Side-chain recognition between a minibinder and dUTP diphosphatase

A leucine on a loop of the target, dUTP diphosphatase, stood out in this binding site. A 70-residue minibinder gathered nonpolar side chains around it and made a hydrogen bond to its backbone. All structures here were modelled, and every effect on binding is a prediction rather than a measurement.

Target sequence: MEKLNVFYKLEEGAVKPTQGYEDDFAYDLYAAEGRLVPPLTFRSVIVPTNLKTAFDPTKAGMKISLRSGAAVKTPLVISNSPGIVEGTYRGGIGILVRNSFIDNSLVDFVMTVEGKKLPLKDVPNEVLQNAKEFYEKETEMLGYASPSEELQKAIYSSVVPRGTVYIAEQDRIAQASFSPKLPVRFLGRSELPDSVRGENKFGSSGAAAELIAKIVPPEPIDEEARKATVENLKRAVEKSRKRSE

Starting binder sequence: GKKERILLPWPALINKAANLIADALKEKDRSDDEVREIVREKFEEENIDPDKISKSIFFKIVKIVRKHLQ

Co-folded model of the target and the binder:
Amino acid sequence: MEKLNVFYKLEEGAVKPTQGYEDDFAYDLYAAEGRLVPPLTFRSVIVPTNLKTAFDPTKAGMKISLRSGAAVKTPLVISNSPGIVEGTYRGGIGILVRNSFIDNSLVDFVMTVEGKKLPLKDVPNEVLQNAKEFYEKETEMLGYASPSEELQKAIYSSVVPRGTVYIAEQDRIAQASFSPKLPVRFLGRSELPDSVRGENKFGSSGAAAELIAKIVPPEPIDEEARKATVENLKRAVEKSRKRSE
Amino acid sequence: GKKERILLPWPALINKAANLIADALKEKDRSDDEVREIVREKFEEENIDPDKISKSIFFKIVKIVRKHLQ
Repeated sequence: MEKLNVFYKLEEGAVKPTQGYEDDFAYDLYAAEGRLVPPLTFRSVIVPTNLKTAFDPTKAGMKISLRSGAAVKTPLVISNSPGIVEGTYRGGIGILVRNSFIDNSLVDFVMTVEGKKLPLKDVPNEVLQNAKEFYEKETEMLGYASPSEELQKAIYSSVVPRGTVYIAEQDRIAQASFSPKLPVRFLGRSELPDSVRGENKFGSSGAAAELIAKIVPPEPIDEEARKATVENLKRAVEKSRKRSE
Repeated sequence: GKKERILLPWPALINKAANLIADALKEKDRSDDEVREIVREKFEEENIDPDKISKSIFFKIVKIVRKHLQ
């Protein structure tokens, strides 16, 4: 079976994806820069990998998921798990994380990705500065009262919410896998064929009631909608041609 | 019965505490303990758990605010 060719480029601080064992399904992704991930935020924190990729978009898509070690030891989750990376995307791959912990008591330590305490004073200043900028934007977006900039700067470097996770440079919290692309066509039906599962959820018991379902022909083409679509396409082509002239 | 507590996101919590501390110190000369009681009372009025900030962390914040107001 032919392998998928994945071209990659490493920007500053990036590491080539690695497998733990040969034949592992997934490839570890490395943080290019450190981040703090506090609980109870409106936005996700973006952990840059500074990895860029290119691969045939007709053959596969890349999926990003959390590594099991991080899932066991921390409250981190990947916000859009699995994250989708298209073969045509040329930006840096970012890991979108949230902290599912629910406690905002103030403390002066963080938790590492190994689940260990680290004094906040031992977090690199660049990571603290990034976190400060993130928190300032959260305050502005959500309309919270803002103290002066100087006061914010002093306070945000001295305390954090309990459960804040520190992702260090070159930590591995995520992994990439590649799924074959299956092109699909959606076909509308008024009823779906009978199945063993039926409408049961979460492993509900009982054989699915046998539905005597007839295969319904595809819905008739809506000629008025088709005509309108064709006319809109003609107008768009005409408009594009005039603009280029 | 039980009182429903409001869970503030971290920026809102620390910003509120900092502003209340600053207001209390600007109003008149107060001890750290007096400032803490004022802030705890305000938190109770707004159904915010006053124990979200321990005494030691609170005094650390008061020290920062006092330095800022100099």

That leucine, Leu106, was met by the binder's Trp10 and by its first and third helices, which also reached the target stretch from Tyr144 to Val159. Each trial made one substitution in the running best, initially the starting binder, and only improvements were carried forward.

Trial 1. Aspartate was put in place of Asn15, a first-helix residue that touched target Pro147 and hydrogen-bonded to Thr139, Tyr156 and the Ala145 backbone. Following this substitution, the target was predicted to be bound about as well as by the running best. Aspartate kept only the hydrogen bond to Tyr156 and lay against Ser146 and Pro147, suggesting that the other bonds added little net stability.

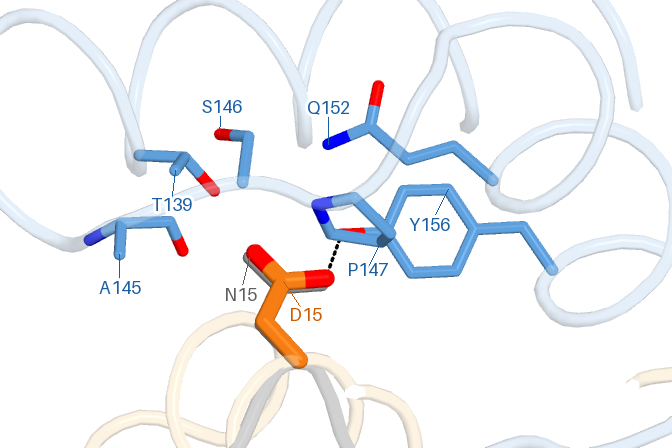
Aspartate (orange) in place of binder Asn15 (gray), with target residues including Thr139, Pro147 and Tyr156 in blue. Here and below, any dashes link polar atoms that lie close in one sampled model; a bond that most other predictions lack is treated as absent in the text.

Trial 2. Valine was tried in place of Lys60, which formed a salt bridge from the third helix to target Asp108. After the change, the binder was expected to hold the target more loosely than the running best did. The valine could not be placed reliably, but losing the charge pair was a likely cause.

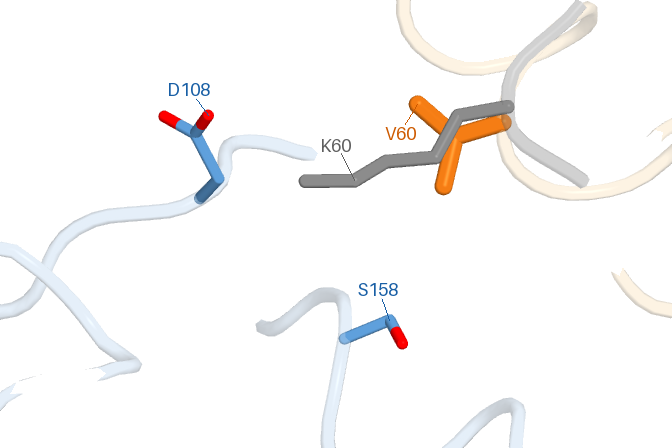
Valine in place of binder Lys60, with target Asp108 and Ser158.

Trial 3. Leucine went in place of Ala12, which rested against target Tyr144 from the first helix. Against the running best, this variant roughly tied on predicted affinity. Leucine only grazed the tyrosine, so its extra carbons apparently found little to bury.

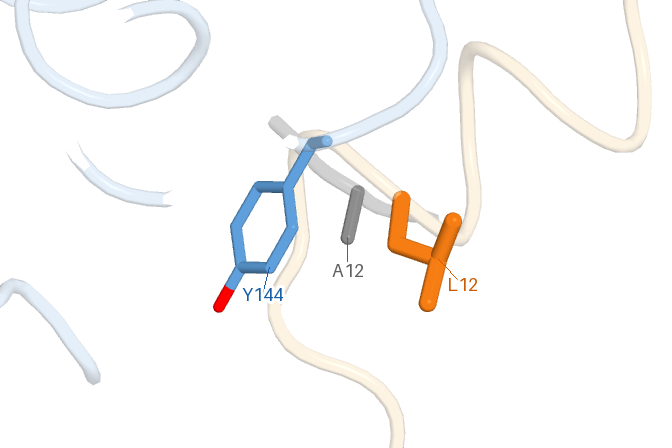
Leucine in place of binder Ala12, with target Tyr144.

Trial 4. Arginine was put in place of Ala18, a first-helix residue in faint contact with target Leu151 and Ile155. Following this substitution, modelled binding was worse than with the running best. The arginine's position was uncertain, though a long, charged side chain plausibly suited these nonpolar neighbours poorly.

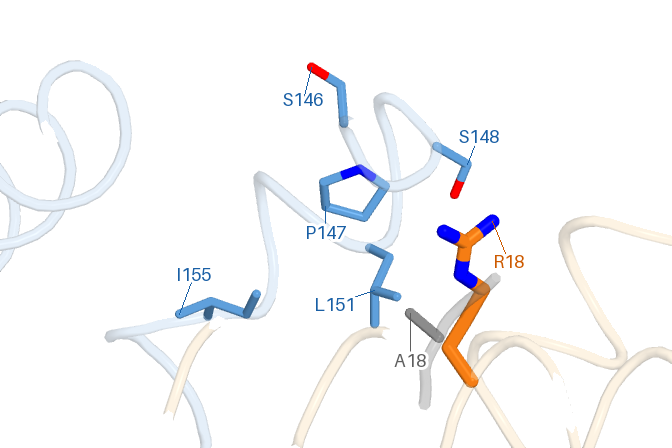
Arginine in place of binder Ala18, with target Pro147, Leu151 and Ile155.

Trial 5. Valine was tried in place of Ile64, which lay on target Ala154 and Ile155 from the third helix. Afterwards, the binder was predicted to hold on about as tightly as the running best. Valine preserved both contacts, and binder Ala18 settled against target Leu151, so the extra carbon of isoleucine seemed dispensable.

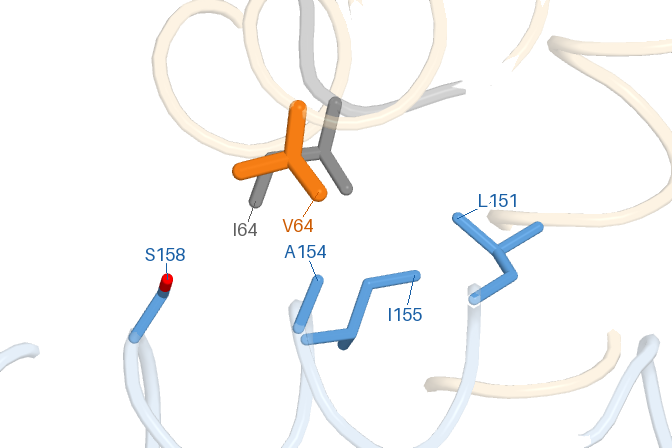
Valine in place of binder Ile64, with target Ala154 and Ile155.

Trial 6. Leucine went in place of Asn19, a first-helix residue that skimmed target Ala145, Ser146 and Pro147. Against the running best, the variant won on predicted affinity and was carried forward. Leucine fitted closely against the same residues, probably because a nonpolar side chain could cover the alanine and proline without the cost of stripping water from an amide.

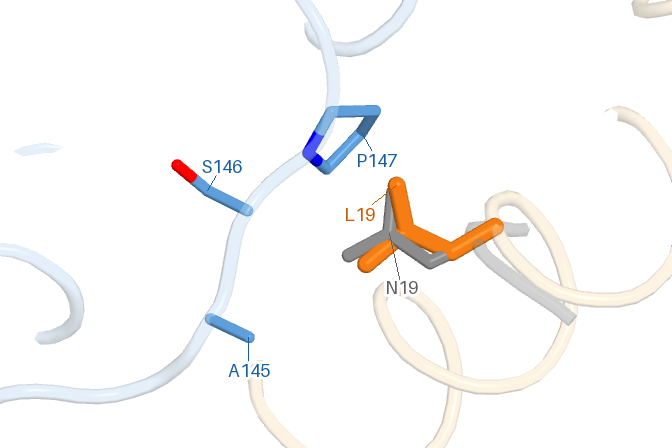
Leucine in place of binder Asn19, with target Ala145, Ser146 and Pro147.

Trial 7. Isoleucine was put in place of Val65, which contacted target Leu151 from the third helix. Following this substitution, the target was expected to be bound about as well as by the running best. Isoleucine reached Ile155 as well as Leu151, but the wider contact brought no evident benefit, and valine stayed.

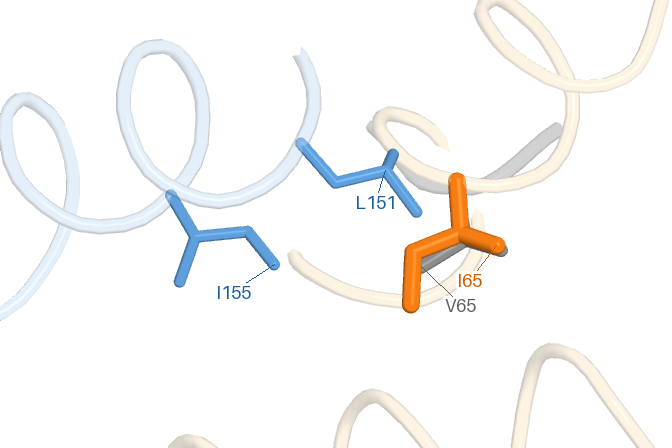
Isoleucine in place of binder Val65, with target Leu151 and Ile155.

Trial 8. Alanine was tried in place of Ile14, a first-helix residue nestled among target Leu106, Ile155, Tyr156 and Val159. After the change, the binder was predicted to hold the target more tightly than the running best did, and the alanine was kept. It merely brushed Leu106 and Ile155, and binder Asn15 lost its hydrogen bond to the target's Ala145 backbone. These contacts did not explain the gain, although relief of crowding was one possibility.

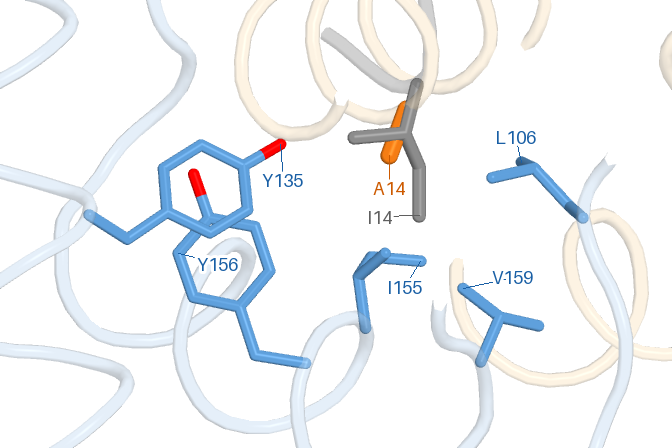
Alanine in place of binder Ile14, with target Leu106, Ile155, Tyr156 and Val159.

Trial 9. Arginine went in place of Ala18 in the updated binder, where the alanine now rested on target Ile155. Against the running best, this variant lost heavily on predicted affinity. Arginine lay along target Pro147, Leu151 and Ile155. Binder Leu19 lost contact with target Ala145 and Ser146, while Asn15 traded its hydrogen bond to target Tyr156 for one to the Ala145 backbone. The arginine probably both disturbed its neighbours and brought an unpaired charge onto a nonpolar surface.

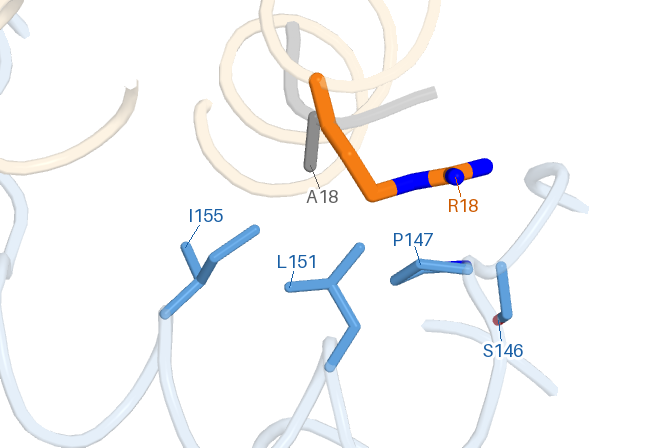
Arginine in place of binder Ala18, with target Ser146, Pro147, Leu151 and Ile155.

Trial 10. Glutamate was put in place of Asp33, a second-helix residue with no lasting target contact. Following this substitution, computed binding was about as good as that of the running best. Glutamate likewise stayed clear of the target, which probably explained the tie, although binder Asn15 gained a hydrogen bond to target Thr139.

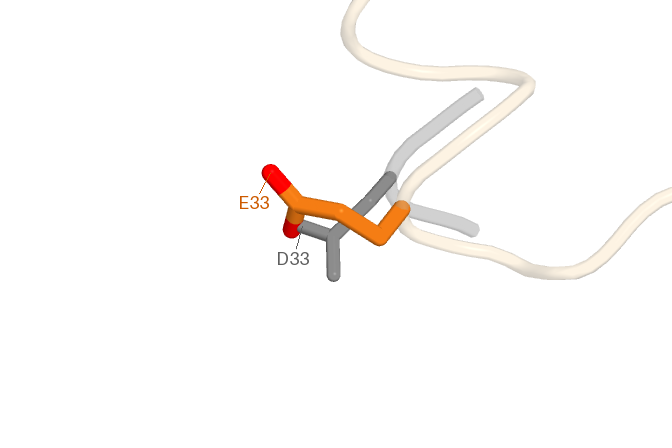
Glutamate in place of binder Asp33, with no target residue near enough to show.

Trial 11. Glutamine was tried in place of Leu13, which leaned on target Asn104 and Leu106 from the first helix. Afterwards, the binder was predicted to hold on far more tightly, and it became the running best. Glutamine hydrogen-bonded to the Asn104 backbone. Binder Pro9 gained contact with target Leu142, and Trp10 formed a backbone-to-backbone hydrogen bond with target Leu40. Meanwhile, Trp10 left target Tyr156, and binder Lys52 lost its hydrogen bond to Asn104. The amide likely satisfied a backbone group that leucine could not, and may have helped reseat the binder's preceding loop.

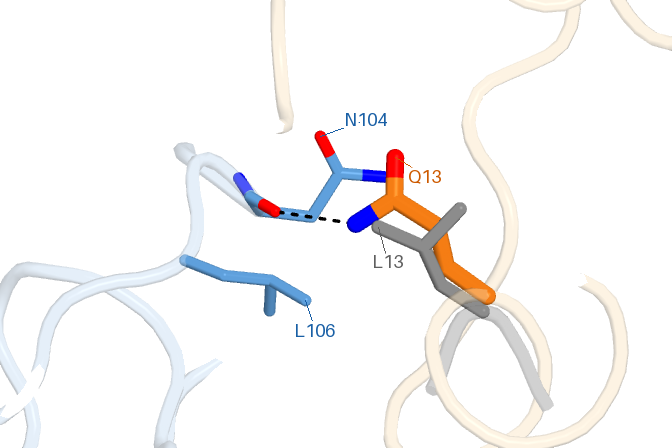
Glutamine in place of binder Leu13, with target Asn104 and Leu106.

Trial 12. Tyrosine went in place of Pro9, a loop residue touching target Leu142 and Tyr144. Against the running best, the variant lost by a wide margin on predicted affinity. Tyrosine kept those contacts and added target Leu40, but among several nearby shifts, the backbone bond from binder Trp10 to Leu40 disappeared. Proline's rigid ring may have held the loop in a shape worth more than added contact.

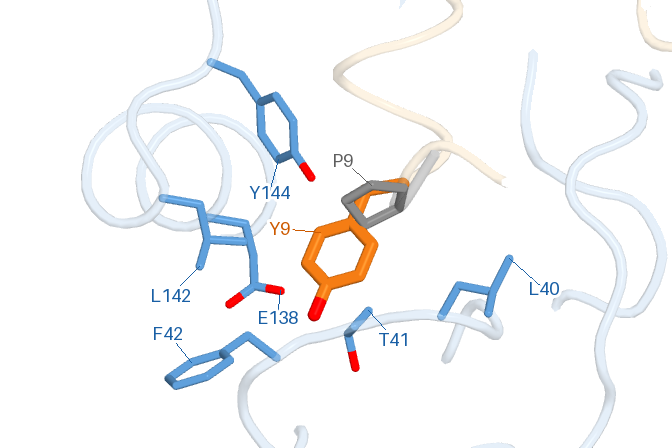
Tyrosine in place of binder Pro9, with target Leu40, Leu142 and Tyr144.

Trial 13. Valine was put in place of Lys52, a loop residue that formed a salt bridge with target Asp103, touched Asn104 and Ser105, and paired backbones with Leu106. Following this substitution, the target was predicted to be bound far worse than by the running best. Valine retained only the Asn104 contact, and binder Trp10 lost its bond to target Leu40. Removing the charge probably hurt, and the branched side chain may also have disfavored the backbone pairing.

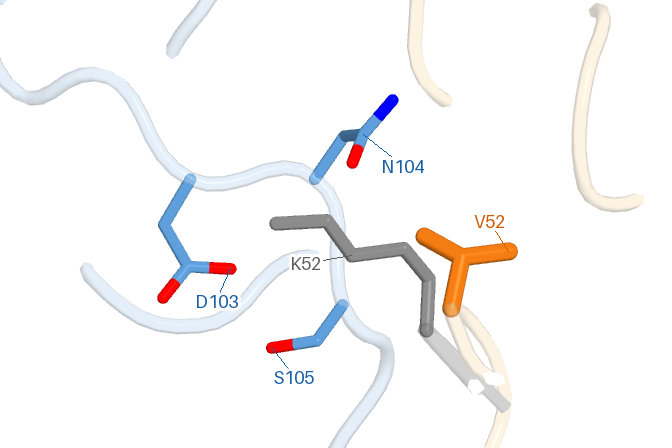
Valine in place of binder Lys52, with target Asp103, Asn104 and Ser105.

Trial 14. Methionine was tried in place of Leu7, a loop residue lying against target Leu40 and Asn104. After the change, the binder was expected to hold on more loosely than the running best. Methionine additionally reached target Ile102 and Asp103, but binder Pro9 shifted from target Leu142 to Leu40, and Trp10 lost its backbone bond. The longer, more flexible side chain may have unsettled the loop.

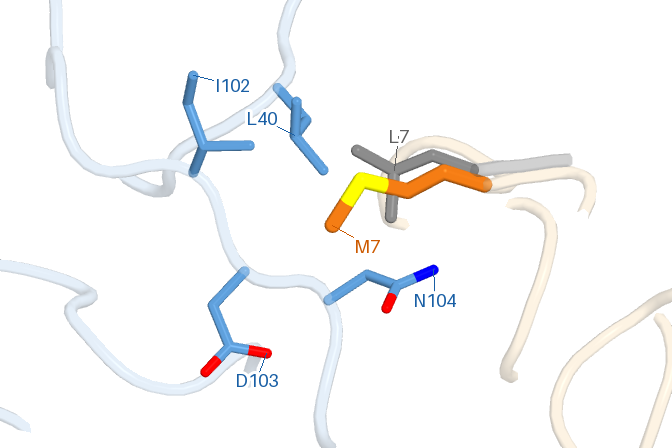
Methionine in place of binder Leu7, with target Leu40, Ile102, Asp103 and Asn104.

Trial 15. Glutamine went in place of His68, a third-helix residue that hydrogen-bonded to target Ser148 and touched Glu150 and Leu151. Against the running best, this variant lost on predicted affinity. Glutamine kept the latter contacts but not the hydrogen bond, suggesting that the histidine ring presented its nitrogen to the serine more suitably.

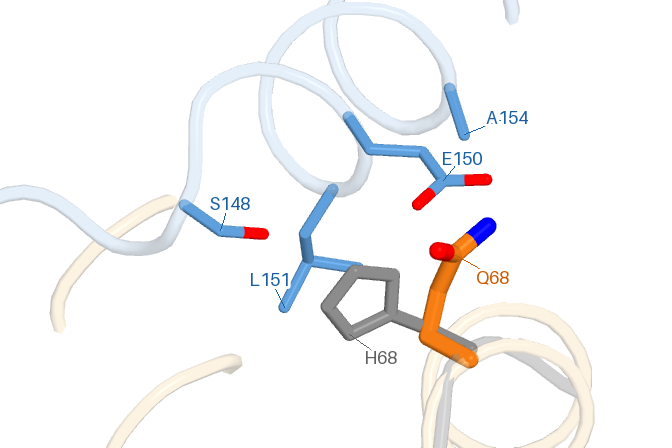
Glutamine in place of binder His68, with target Ser148, Glu150 and Leu151.

The best design overall came from trial 11 and carried glutamine in place of Leu13, alanine in place of Ile14 and leucine in place of Asn19. It was predicted to bind far better than the starting binder, and its interface was modelled with confidence.

Final binder sequence: GKKERILLPWPAQANKAALLIADALKEKDRSDDEVREIVREKFEEENIDPDKISKSIFFKIVKIVRKHLQ

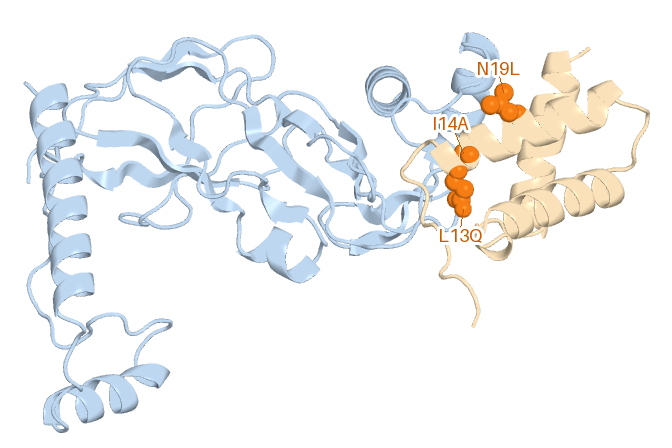
The final complex, with the target pale blue, the binder pale orange and the substituted side chains as orange spheres.

The predictions favored a binder that met the target's Asp103 to Asp108 loop with polar partners: Lys52 and Lys60 for the aspartates, and Gln13 for the Asn104 backbone. Binder Trp10, Ile53 and Ile57 covered target Leu106, while Leu7 and Pro9 appeared to support the backbone bond from Trp10 to target Leu40. Elsewhere on the binder, the models preferred nonpolar leucine at 19, small alanines at 14 and 18, and hydrogen-bonding histidine at 68, and they accepted either valine or isoleucine at 64 and 65. They disfavored valine in place of Lys52 or Lys60, arginine at 18, tyrosine at 9 and methionine at 7. The last three could reach more of the target yet weakened predicted binding, so this surface appeared to reward well-placed polar bonds and an uncrowded fit over added bulk.